Biochemist: The target is a Bacillaceae peptidoglycan hydrolase-like protein with a peptidoglycan-binding domain.

Target sequence: MILRHGDRGKNVEQLQEDLLTLGENLPNYGADGHFGDETEAAVRSFQSRHNLHVDGVVGPETFGQIERLLAADEELYRVQVGAFSTRENAETIEEQLKNDGYDTYIVKG

Starting nanobody, numbered sequentially along the chain: QVQLQESGGGLVQAGGSLRLSCAASGRTSNPHIMGWFRQAPGKEREFVAAIGRWSGVTKYVDSVKGRFTISRDNSKNTVYLEMNSLKPEDTAVYYCGASDDMRRSWYNLEKYDYWGQGTQVTVSS

Co-folded model of the target and the binder:
């Protein structure tokens, strides 16, 4: 799949949302599903910031960098707060942490 | 619409290996994200592994790291799950899922747009 100036549709809208998420600007039209001058400028800015070929065309190289950056934002950092011989003891601590506003879960190892 | 077809399931002894395949077809046959989930009897469907279309980035649930390898052949629109050192706890129906949106969670089954019908993997002790 390649996206370029003049393209329209949901793939263009998704690209525009990706660029906004990754810190580019679409100040006049936003994610409107139309690959115009504003979207091309954002693509060129993205390509330049990430040392890609600056051609304003979104092909596999540019999609690949977008994918890597979006995937890195979804990494999970886990803190294990204890290990217990019974589930009831683990659930007691879990409930205390949830009452303090933390998301928690129990892993049986 | 994308259609997903799993294959490669079966019965294997603990310590054994299986390779699952999932072929994507339809008008948009090369989704941005493809992944594997599994559902054991009486449990919820849970994340196993996922792979991106463009950069080869992979993600795994901790319990399969080092034993399972996800890979993707974009020319065949097919994703694979190589499962080694299988344990009885890996027994489940394995489902292939796909998403057209790279911004969505790779771990959350609710963010996948397309699903196959599943393939049974049974690991005997």
């Amino acid at each position: 799949m390649i996206l370029r100036h003049g393209d329209r549709g949901k793939n263009v809208e998704q690209l525009q949302e990706d660029l906004l998420t990754l810190g580019e600007n679409l100040p006049n039209y936003g994610a409107d599903g139309h690959f115009g001058d504003e979207t091309e400028a954002a693509v060129r800015s993205f390509q330049s910031r990430h040392n890609l070929h600056v051609d304003g065309v979104v092909g596999p190289e540019t999609f690949g960098q977008i994918e890597r950056l979006l995937a890195a934002d979804e990494e999970l950092y886990r803190v294990q707060v204890g290990a217990f011989s019974t589930r009831e003891n683990a659930e007691t601590i879990e409930e205390q942490l949830k009452n303090d506003g933390y998301d928690t879960y129990i892993v049986k190892g | 619409q994308v259609q997903l077809q799993e294959s490669g399931g079966g019965l294997v002894q603990a310590g054994g290996s299986l390779r699952l395949s999932c072929a994507a077809s339809g008008r948009t046959s090369n989704p941005h994200i493809m992944g594997w989930f599994r559902q054991a009897p009486g449990k919820e469907r849970e994340f196993v592994a996922a792979i991106g279309r463009w950069s080869g980035v992979t993600k795994y649930v901790d319990s399969v790291k080092g034993r399972f390898t996800i890979s993707r052949d974009n020319s065949k629109n097919t994703v694979y799950l190589e499962m080694n050192s299988l344990k009885p706890e890996d027994t489940a129906v394995y489902y292939c899922g796909a998403s057209d949106d790279m911004r969505r969670s790779w771990y959350n089954l609710e963010k996948y747009d397309y699903w196959g019908q599943g393939t049974q993997v049974t690991v005997s002790s």

Structural biologist: The structures here are computed, so every effect on binding is a prediction rather than a measurement.

Biochemist: What happens with S55G/V57T/W106R in the nanobody?

Structural biologist: Predicted affinity falls sharply. Originally, S55 in CDR2 hydrogen-bonds to target E67, V57 rests against target R68, and W106 in CDR3 covers target E67 and A71. The mutant has no reliable pose, so its contacts are unknown, though losing a hydroxyl and an aromatic ring could loosen both loops.

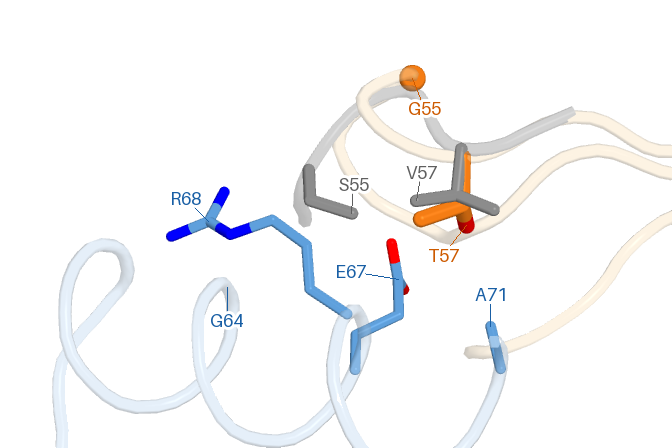
S55G/V57T on the earlier pose near target G64, E67, R68 and A71, with old side chains gray, new ones orange and target residues blue. Dashes in these pictures mark polar contacts in a single prediction; only those that persist from model to model count as bonds in the text.

Biochemist: How about D100Y/M102W/R104E, all in CDR3?

Structural biologist: It ranks worse than the start. There, the D100 backbone hydrogen-bonds to target Q14, M102 lies against target I66 and E67, and R104 grazes target E74. The mutant cannot be placed with confidence. Added bulk, or a glutamate facing an acidic surface, might be responsible.

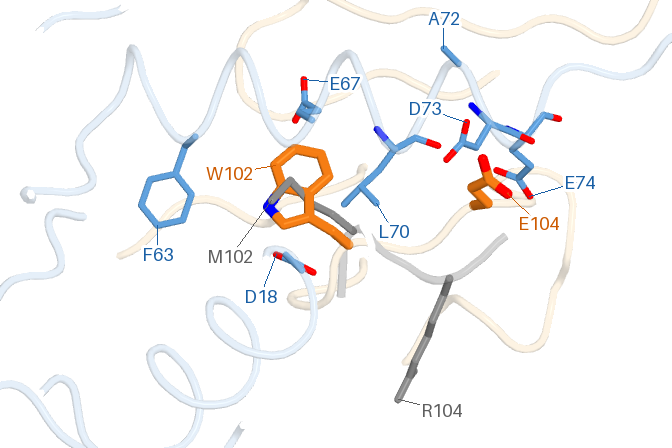
M102W/R104E on the earlier pose, with target D18, F63, E67, L70 and E74.

Biochemist: And G52S/S55D?

Structural biologist: That is predicted to be strongly deleterious. Both CDR2 positions start beside target E67, with G52 brushing it and S55 hydrogen-bonding to it. No dependable pose emerges, but an aspartate here would plausibly repel that glutamate.

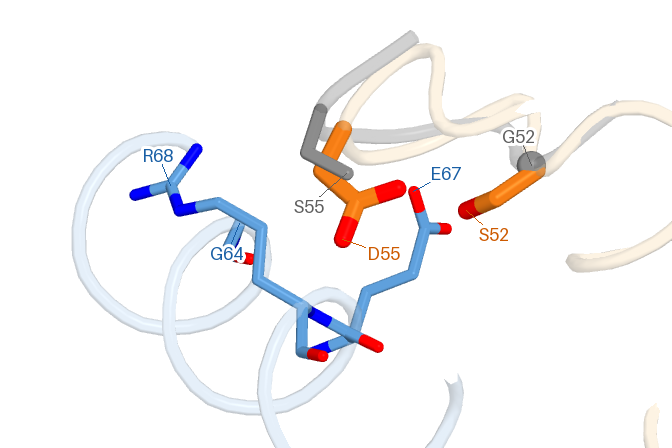
G52S/S55D on the earlier pose beside target G64, E67 and R68.

Biochemist: What does H32Y/S55G do?

Structural biologist: It is predicted to weaken binding, and the nanobody sits differently. H32 in CDR1 only skims target M1, Q14, F63 and E67, whereas Y32 hydrogen-bonds to target D18. G55, however, loses serine's hydrogen bonding to target E67 and its fit against G64 and R68, which may outweigh that gain.

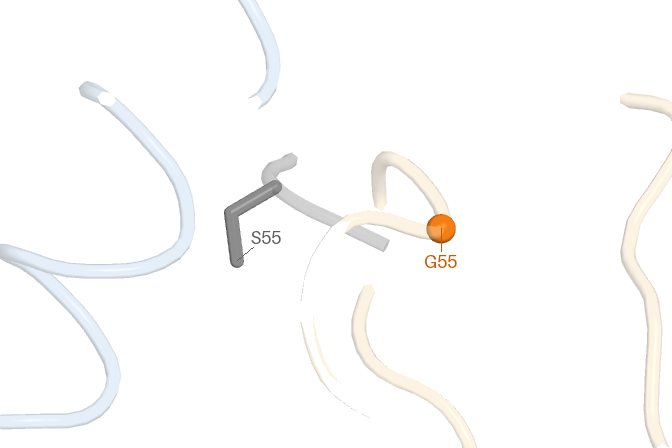
S55G with the old binder laid onto the new pose, and no target residue near enough to draw.

Biochemist: What about S55G/Y107L?

Structural biologist: Predicted affinity falls. G55 holds target E67 through its backbone alone, and L107 in CDR3 trades tyrosine's packing against target E74 and L76 for a backbone hydrogen bond to E74. As the pose shifts, binder W54 loses target P60 and gains N11, while binder K59 leaves target A71. The new contacts apparently do not compensate.

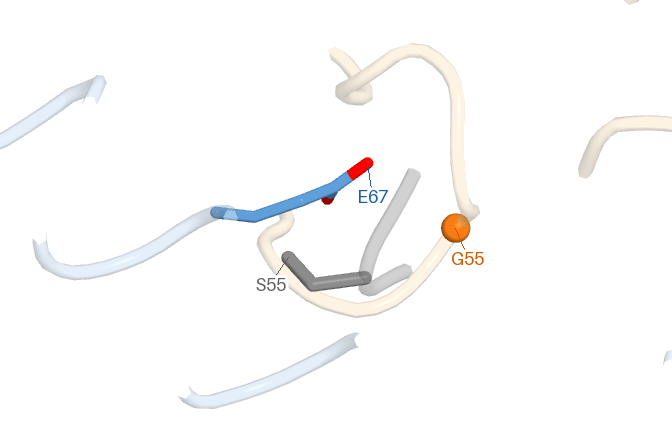
S55G near target E67, with the old binder laid onto the new pose.

Biochemist: How does R53K/S105L fare?

Structural biologist: It is predicted to bind worse. K53 in CDR2 preserves the backbone hydrogen bond to target E67, but L105 in CDR3 merely leans on target E74, where serine makes a hydrogen bond. The salt bridge from framework D62 to target R78 also disappears. These polar losses may be the cost.

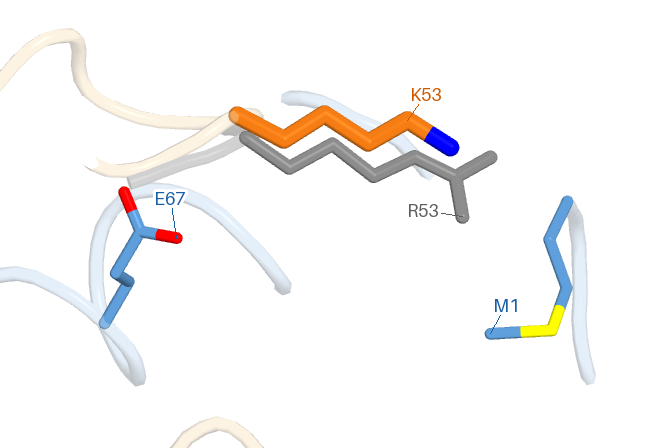
R53K beside target M1 and E67.

Biochemist: And S55A/E110G/D113N?

Structural biologist: Predicted affinity rises, making this the best design so far. A55 lacks serine's hydroxyl but nestles against target G64, E67 and R68, keeping its backbone hydrogen bond to E67. The backbones of binder G56 and V57 now bond to that glutamate too, although binder D62 loses its salt bridge. Alanine may seat the loop better. Still, the CDR3 swaps, which make no lasting contact, remove negative charge and could also help against an acidic target.

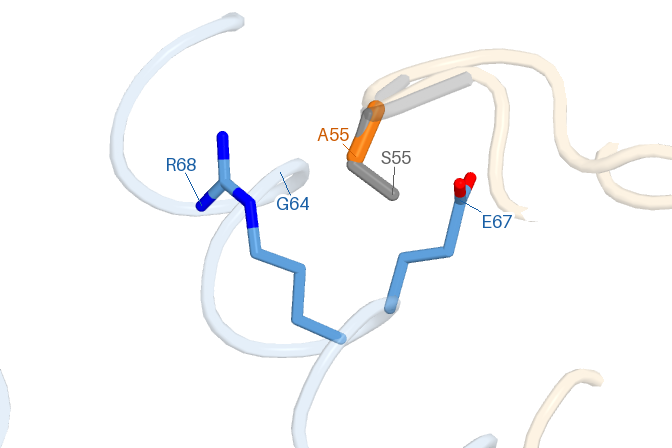
S55A with target G64, E67 and R68.

Biochemist: On that new background, what does A55K/S105D do?

Structural biologist: It ranks far worse and yields no trustworthy pose. A55 fits closely against the target helix bearing G64, E67 and R68, where lysine may be too long. S105 bonds through its backbone to target E74, which could repel an aspartate.

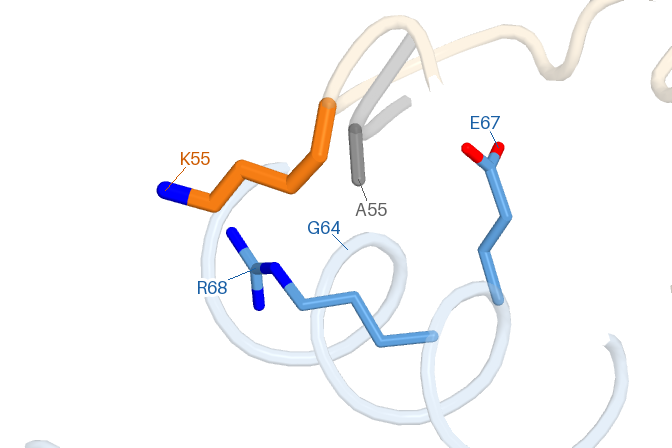
A55K on the earlier pose, near target G64, E67 and R68.

Biochemist: What about R53Y/A55P/S105A?

Structural biologist: This mutant is predicted to bind much worse. Beforehand, the R53 and A55 backbones hydrogen-bond to target E67, and that of S105 to target E74. Proline has no amide hydrogen and restricts loop shape, so it could disrupt CDR2, but the new pose is too uncertain to tell.

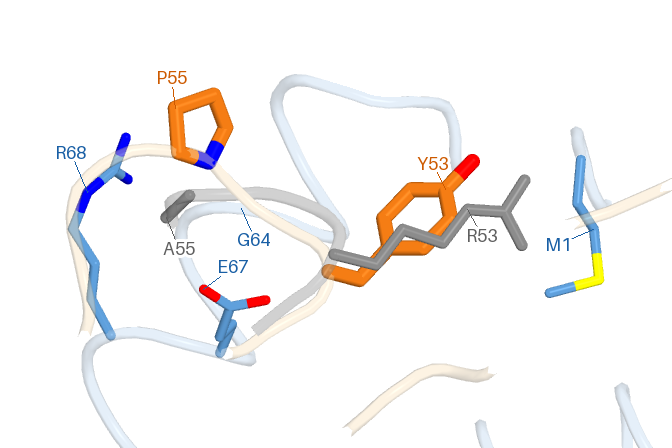
R53Y/A55P on the earlier pose, with target M1, G64, E67 and R68.

Biochemist: And W106Y/Y107R?

Structural biologist: The pair is predicted to strengthen binding and is carried forward. Y106 gives up tryptophan's contact with target E67 but still lies against A71 and E74, retaining its backbone bond to E74. R107 adds a backbone hydrogen bond to target E74, which Y107 hardly reaches, and binder K59 gains a salt bridge to target E75. A smaller ring seems sufficient, and added positive charge may suit this acidic stretch.

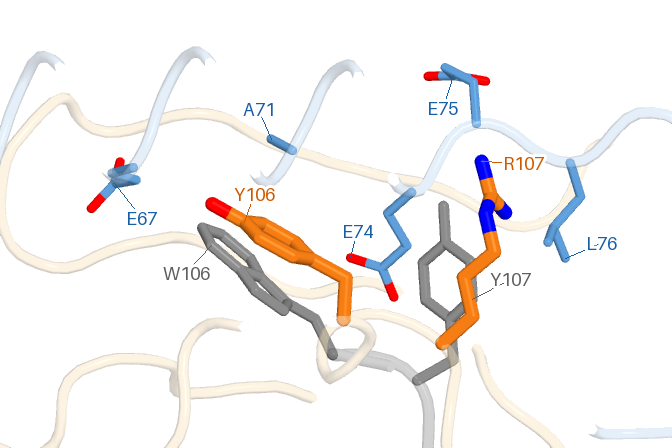
W106Y/Y107R with target E67, A71, E74, E75 and L76.

Biochemist: From there, how does S105T/Y106G compare?

Structural biologist: Predicted affinity falls steeply. Both positions lose their backbone hydrogen bonds to target E74. T105 settles against target A71 instead, while G106 has no ring to cover the helix. Flexibility and lost packing may together unsettle this part of CDR3.

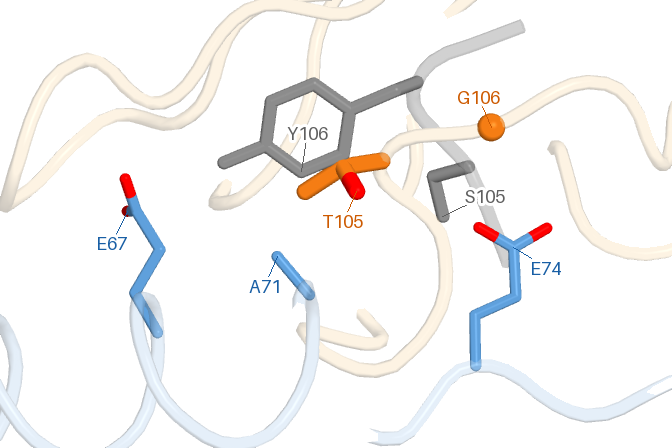
S105T/Y106G near target E67, A71 and E74.

Biochemist: What comes of H32F/A55V?

Structural biologist: It ranks far worse than the best design so far. F32 loses histidine's faint contacts with target M1, F63 and E67, while V55 makes the same contacts as alanine. Binder K59 loses its bridge to target E75, and binder W54 gains contact with target E67. These modest changes do not explain so large a drop.

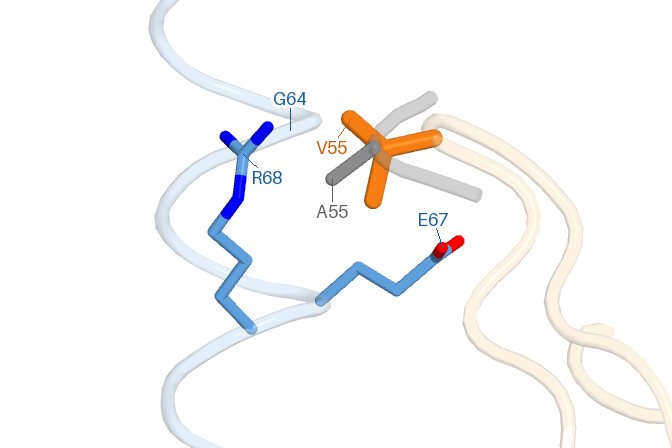
A55V beside target G64, E67 and R68.

Biochemist: And R103F/S105G/R107L?

Structural biologist: That is predicted to be deleterious. R103 forms salt bridges with target E17 and D18. Phenylalanine cannot, and in a shifted pose it takes over target I66 and E67 from binder M102. G105 keeps its backbone bond to target E74, but L107 does not. The extra hydrophobic contact seems a poor exchange for the polar ones.

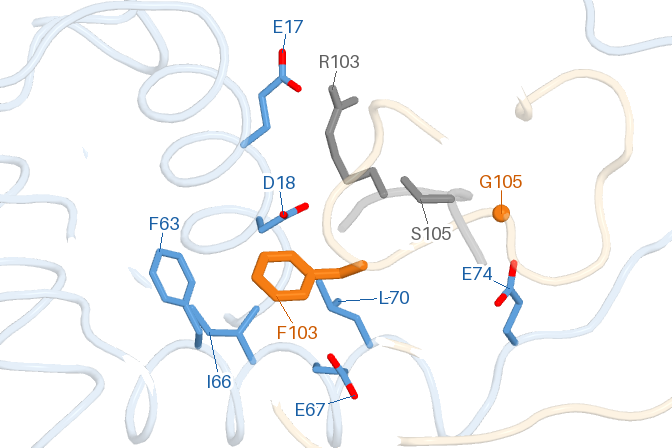
R103F/S105G with target E17, D18, F63, I66, E67, L70 and E74.

Biochemist: What does P31L/D101N do?

Structural biologist: It is predicted to be beneficial and becomes the best design so far. D101 in CDR3 sits near the like charge of target D18, whereas neutral N101 just brushes target Q14. Binder R103 gains hydrogen bonds to Q14 while losing its bridge to target E17, and binder D62 pairs with target R78 again. Relief of repulsion is a likely reason. Position 31 in CDR1 makes no steady contact either way, though an indirect contribution remains possible.

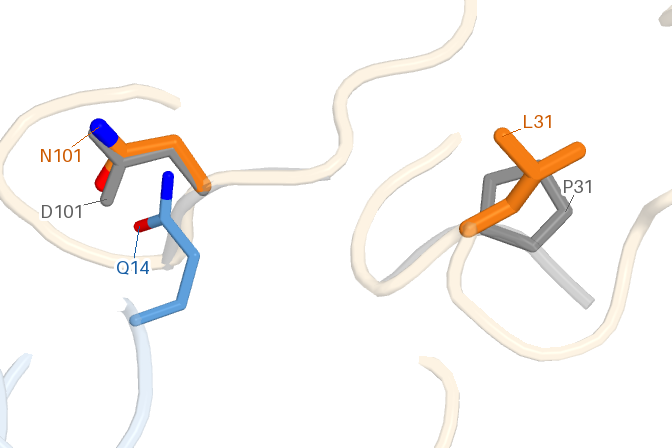
P31L/D101N with target Q14, the old binder laid onto the new pose.

Biochemist: With those in place, how about M102Y/R104D?

Structural biologist: Predicted affinity falls a long way. Y102 keeps methionine's contacts and adds target F63 and L70. But R104's salt bridge to target D73 is gone, and D104, though paired with target R78, lies near the like charge of target E74. Binder D62 and R103 also lose their bonds to target R78 and Q14, respectively. Charge reversal, ring bulk or both could be at fault.

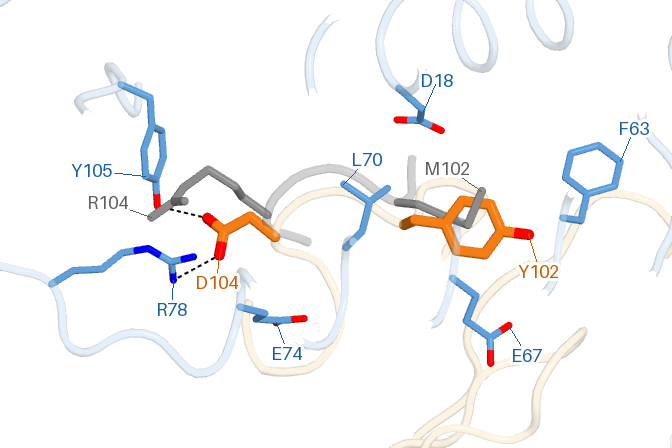
M102Y/R104D with target residues including F63, E67, L70, E74 and R78.

Biochemist: And V57N/D100E/N101D?

Structural biologist: It is predicted to weaken binding greatly. N57 keeps the backbone bond to target E67 but loses valine's packing against E67 and R68. E100 preserves the salt bridge to target K10. D101 again approaches target D18, and binder R103 trades target Q14 for E17, which fits the idea that an acid at 101 is unfavorable.

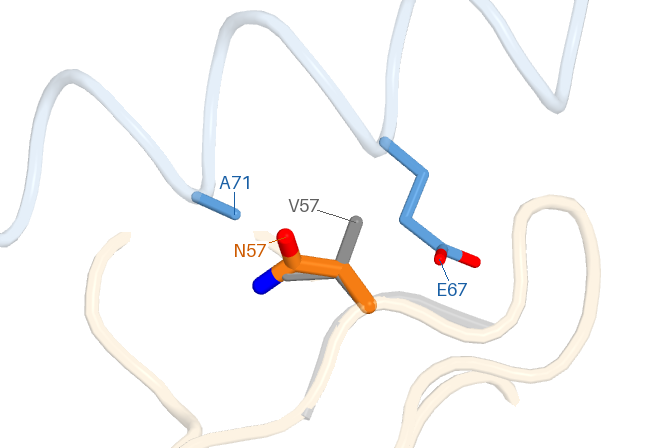
V57N near target E67 and A71, with the old binder laid onto the new pose.

Biochemist: How does A55S/M102W fare?

Structural biologist: It ranks far worse, with no convincing pose. A55 normally lies against target G64, E67 and R68, and M102 against target I66 and E67. Serine at 55 permits a defined pose in the starting design, whereas neither mutant carrying W102 has one. That suggests crowding by tryptophan, without isolating it.

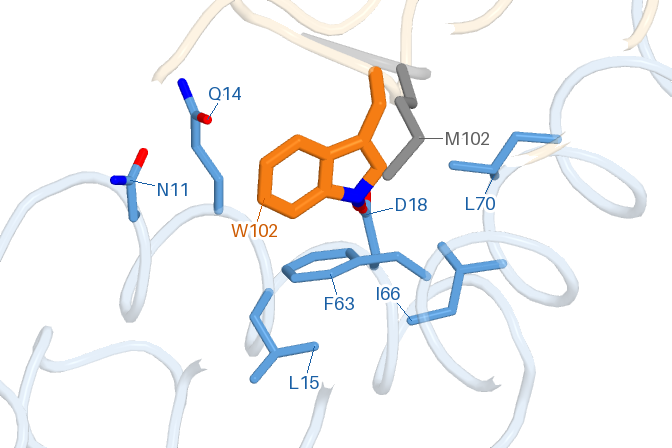
M102W among target N11, Q14, L15, D18, F63, I66 and L70.

Biochemist: What about R53Y/W54G/K59G?

Structural biologist: It is predicted to bind far worse. In the best design so far, the R53 backbone bonds to target E67, W54 covers target M1, P60 and F63, and K59 engages target A71 and E75. The mutant's placement is unresolved, but the glycines would presumably strip CDR2 of both hydrophobic and ionic support.

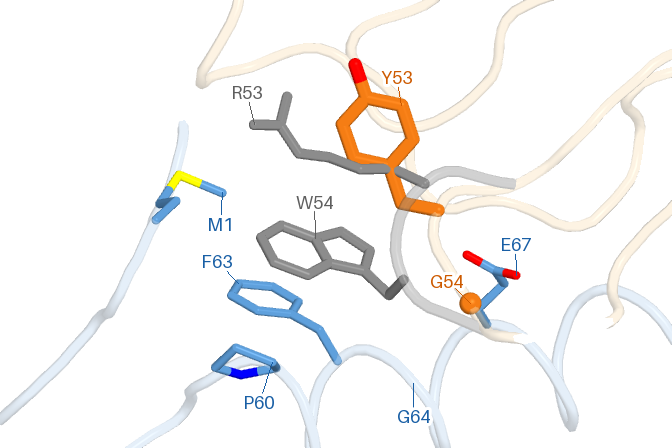
R53Y/W54G on the earlier pose, with target M1, P60, F63, G64 and E67.

Biochemist: And A55G/R103H?

Structural biologist: Predicted affinity falls sharply, and the pose changes. G55 keeps its backbone bond to target E67 but loses alanine's packing. H103 only grazes target A72, abandoning arginine's network with target Q14, E17, D18 and L70. Shorter and mostly neutral, histidine probably cannot fill that role.

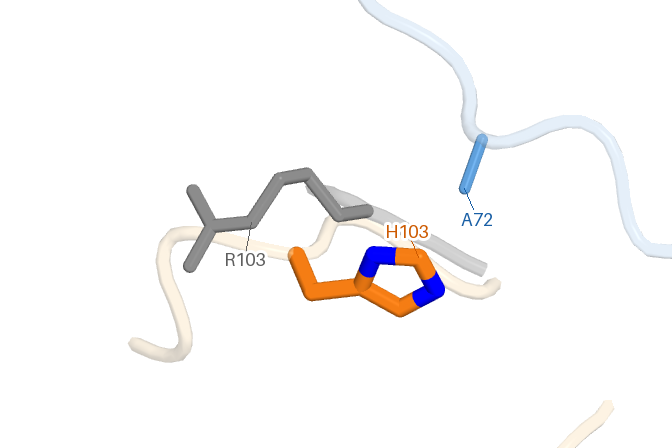
R103H with target A72, the old binder laid onto the new pose.

Biochemist: Which design is best overall?

Structural biologist: The one carrying P31L/S55A/D101N/W106Y/Y107R/E110G/D113N. It ranks far better than the start, and its interface is modelled with confidence.

Final sequence: QVQLQESGGGLVQAGGSLRLSCAASGRTSNLHIMGWFRQAPGKEREFVAAIGRWAGVTKYVDSVKGRFTISRDNSKNTVYLEMNSLKPEDTAVYYCGASDNMRRSYRNLGKYNYWGQGTQVTVSS

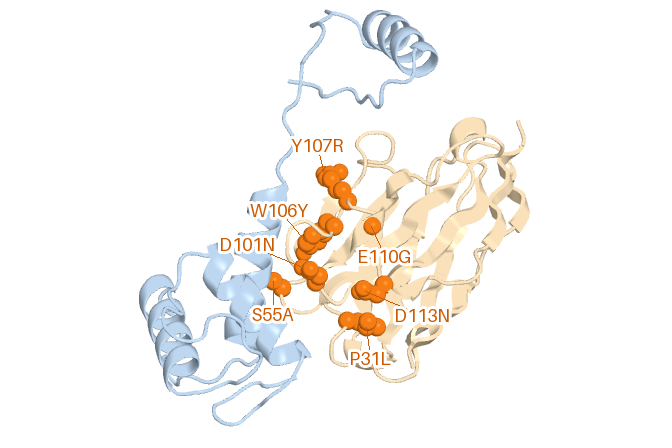
The final complex, with the target pale blue, the binder pale orange and side chains that differ from the start as orange spheres.

Biochemist: So what does this target want from a binder?

Structural biologist: The predictions favor a CDR2 whose backbone, from 53 to 57, hydrogen-bonds to target E67. That goes with a large aromatic at 54 over target M1, P60 and F63, alanine at 55, a compact hydrophobic valine at 57, and lysine at 59 reaching target A71 and E75.

In CDR3, they favor a neutral residue at 101, flexible methionine at 102, and arginines at 103 and 104 for target D18 and D73. Serine at 105, an aromatic at 106 and arginine at 107 present their backbones to target E74. Binder acids fit where they meet a base, as D62 and D100 do with target R78 and K10.

The predictions disfavor acids at binder positions 55, 101, 104 and 105, bulky rings at 102, glycine at 54, 55 or 106, and anything larger than alanine at 55. Because the swaps come in groups, each of these single-position preferences remains an inference.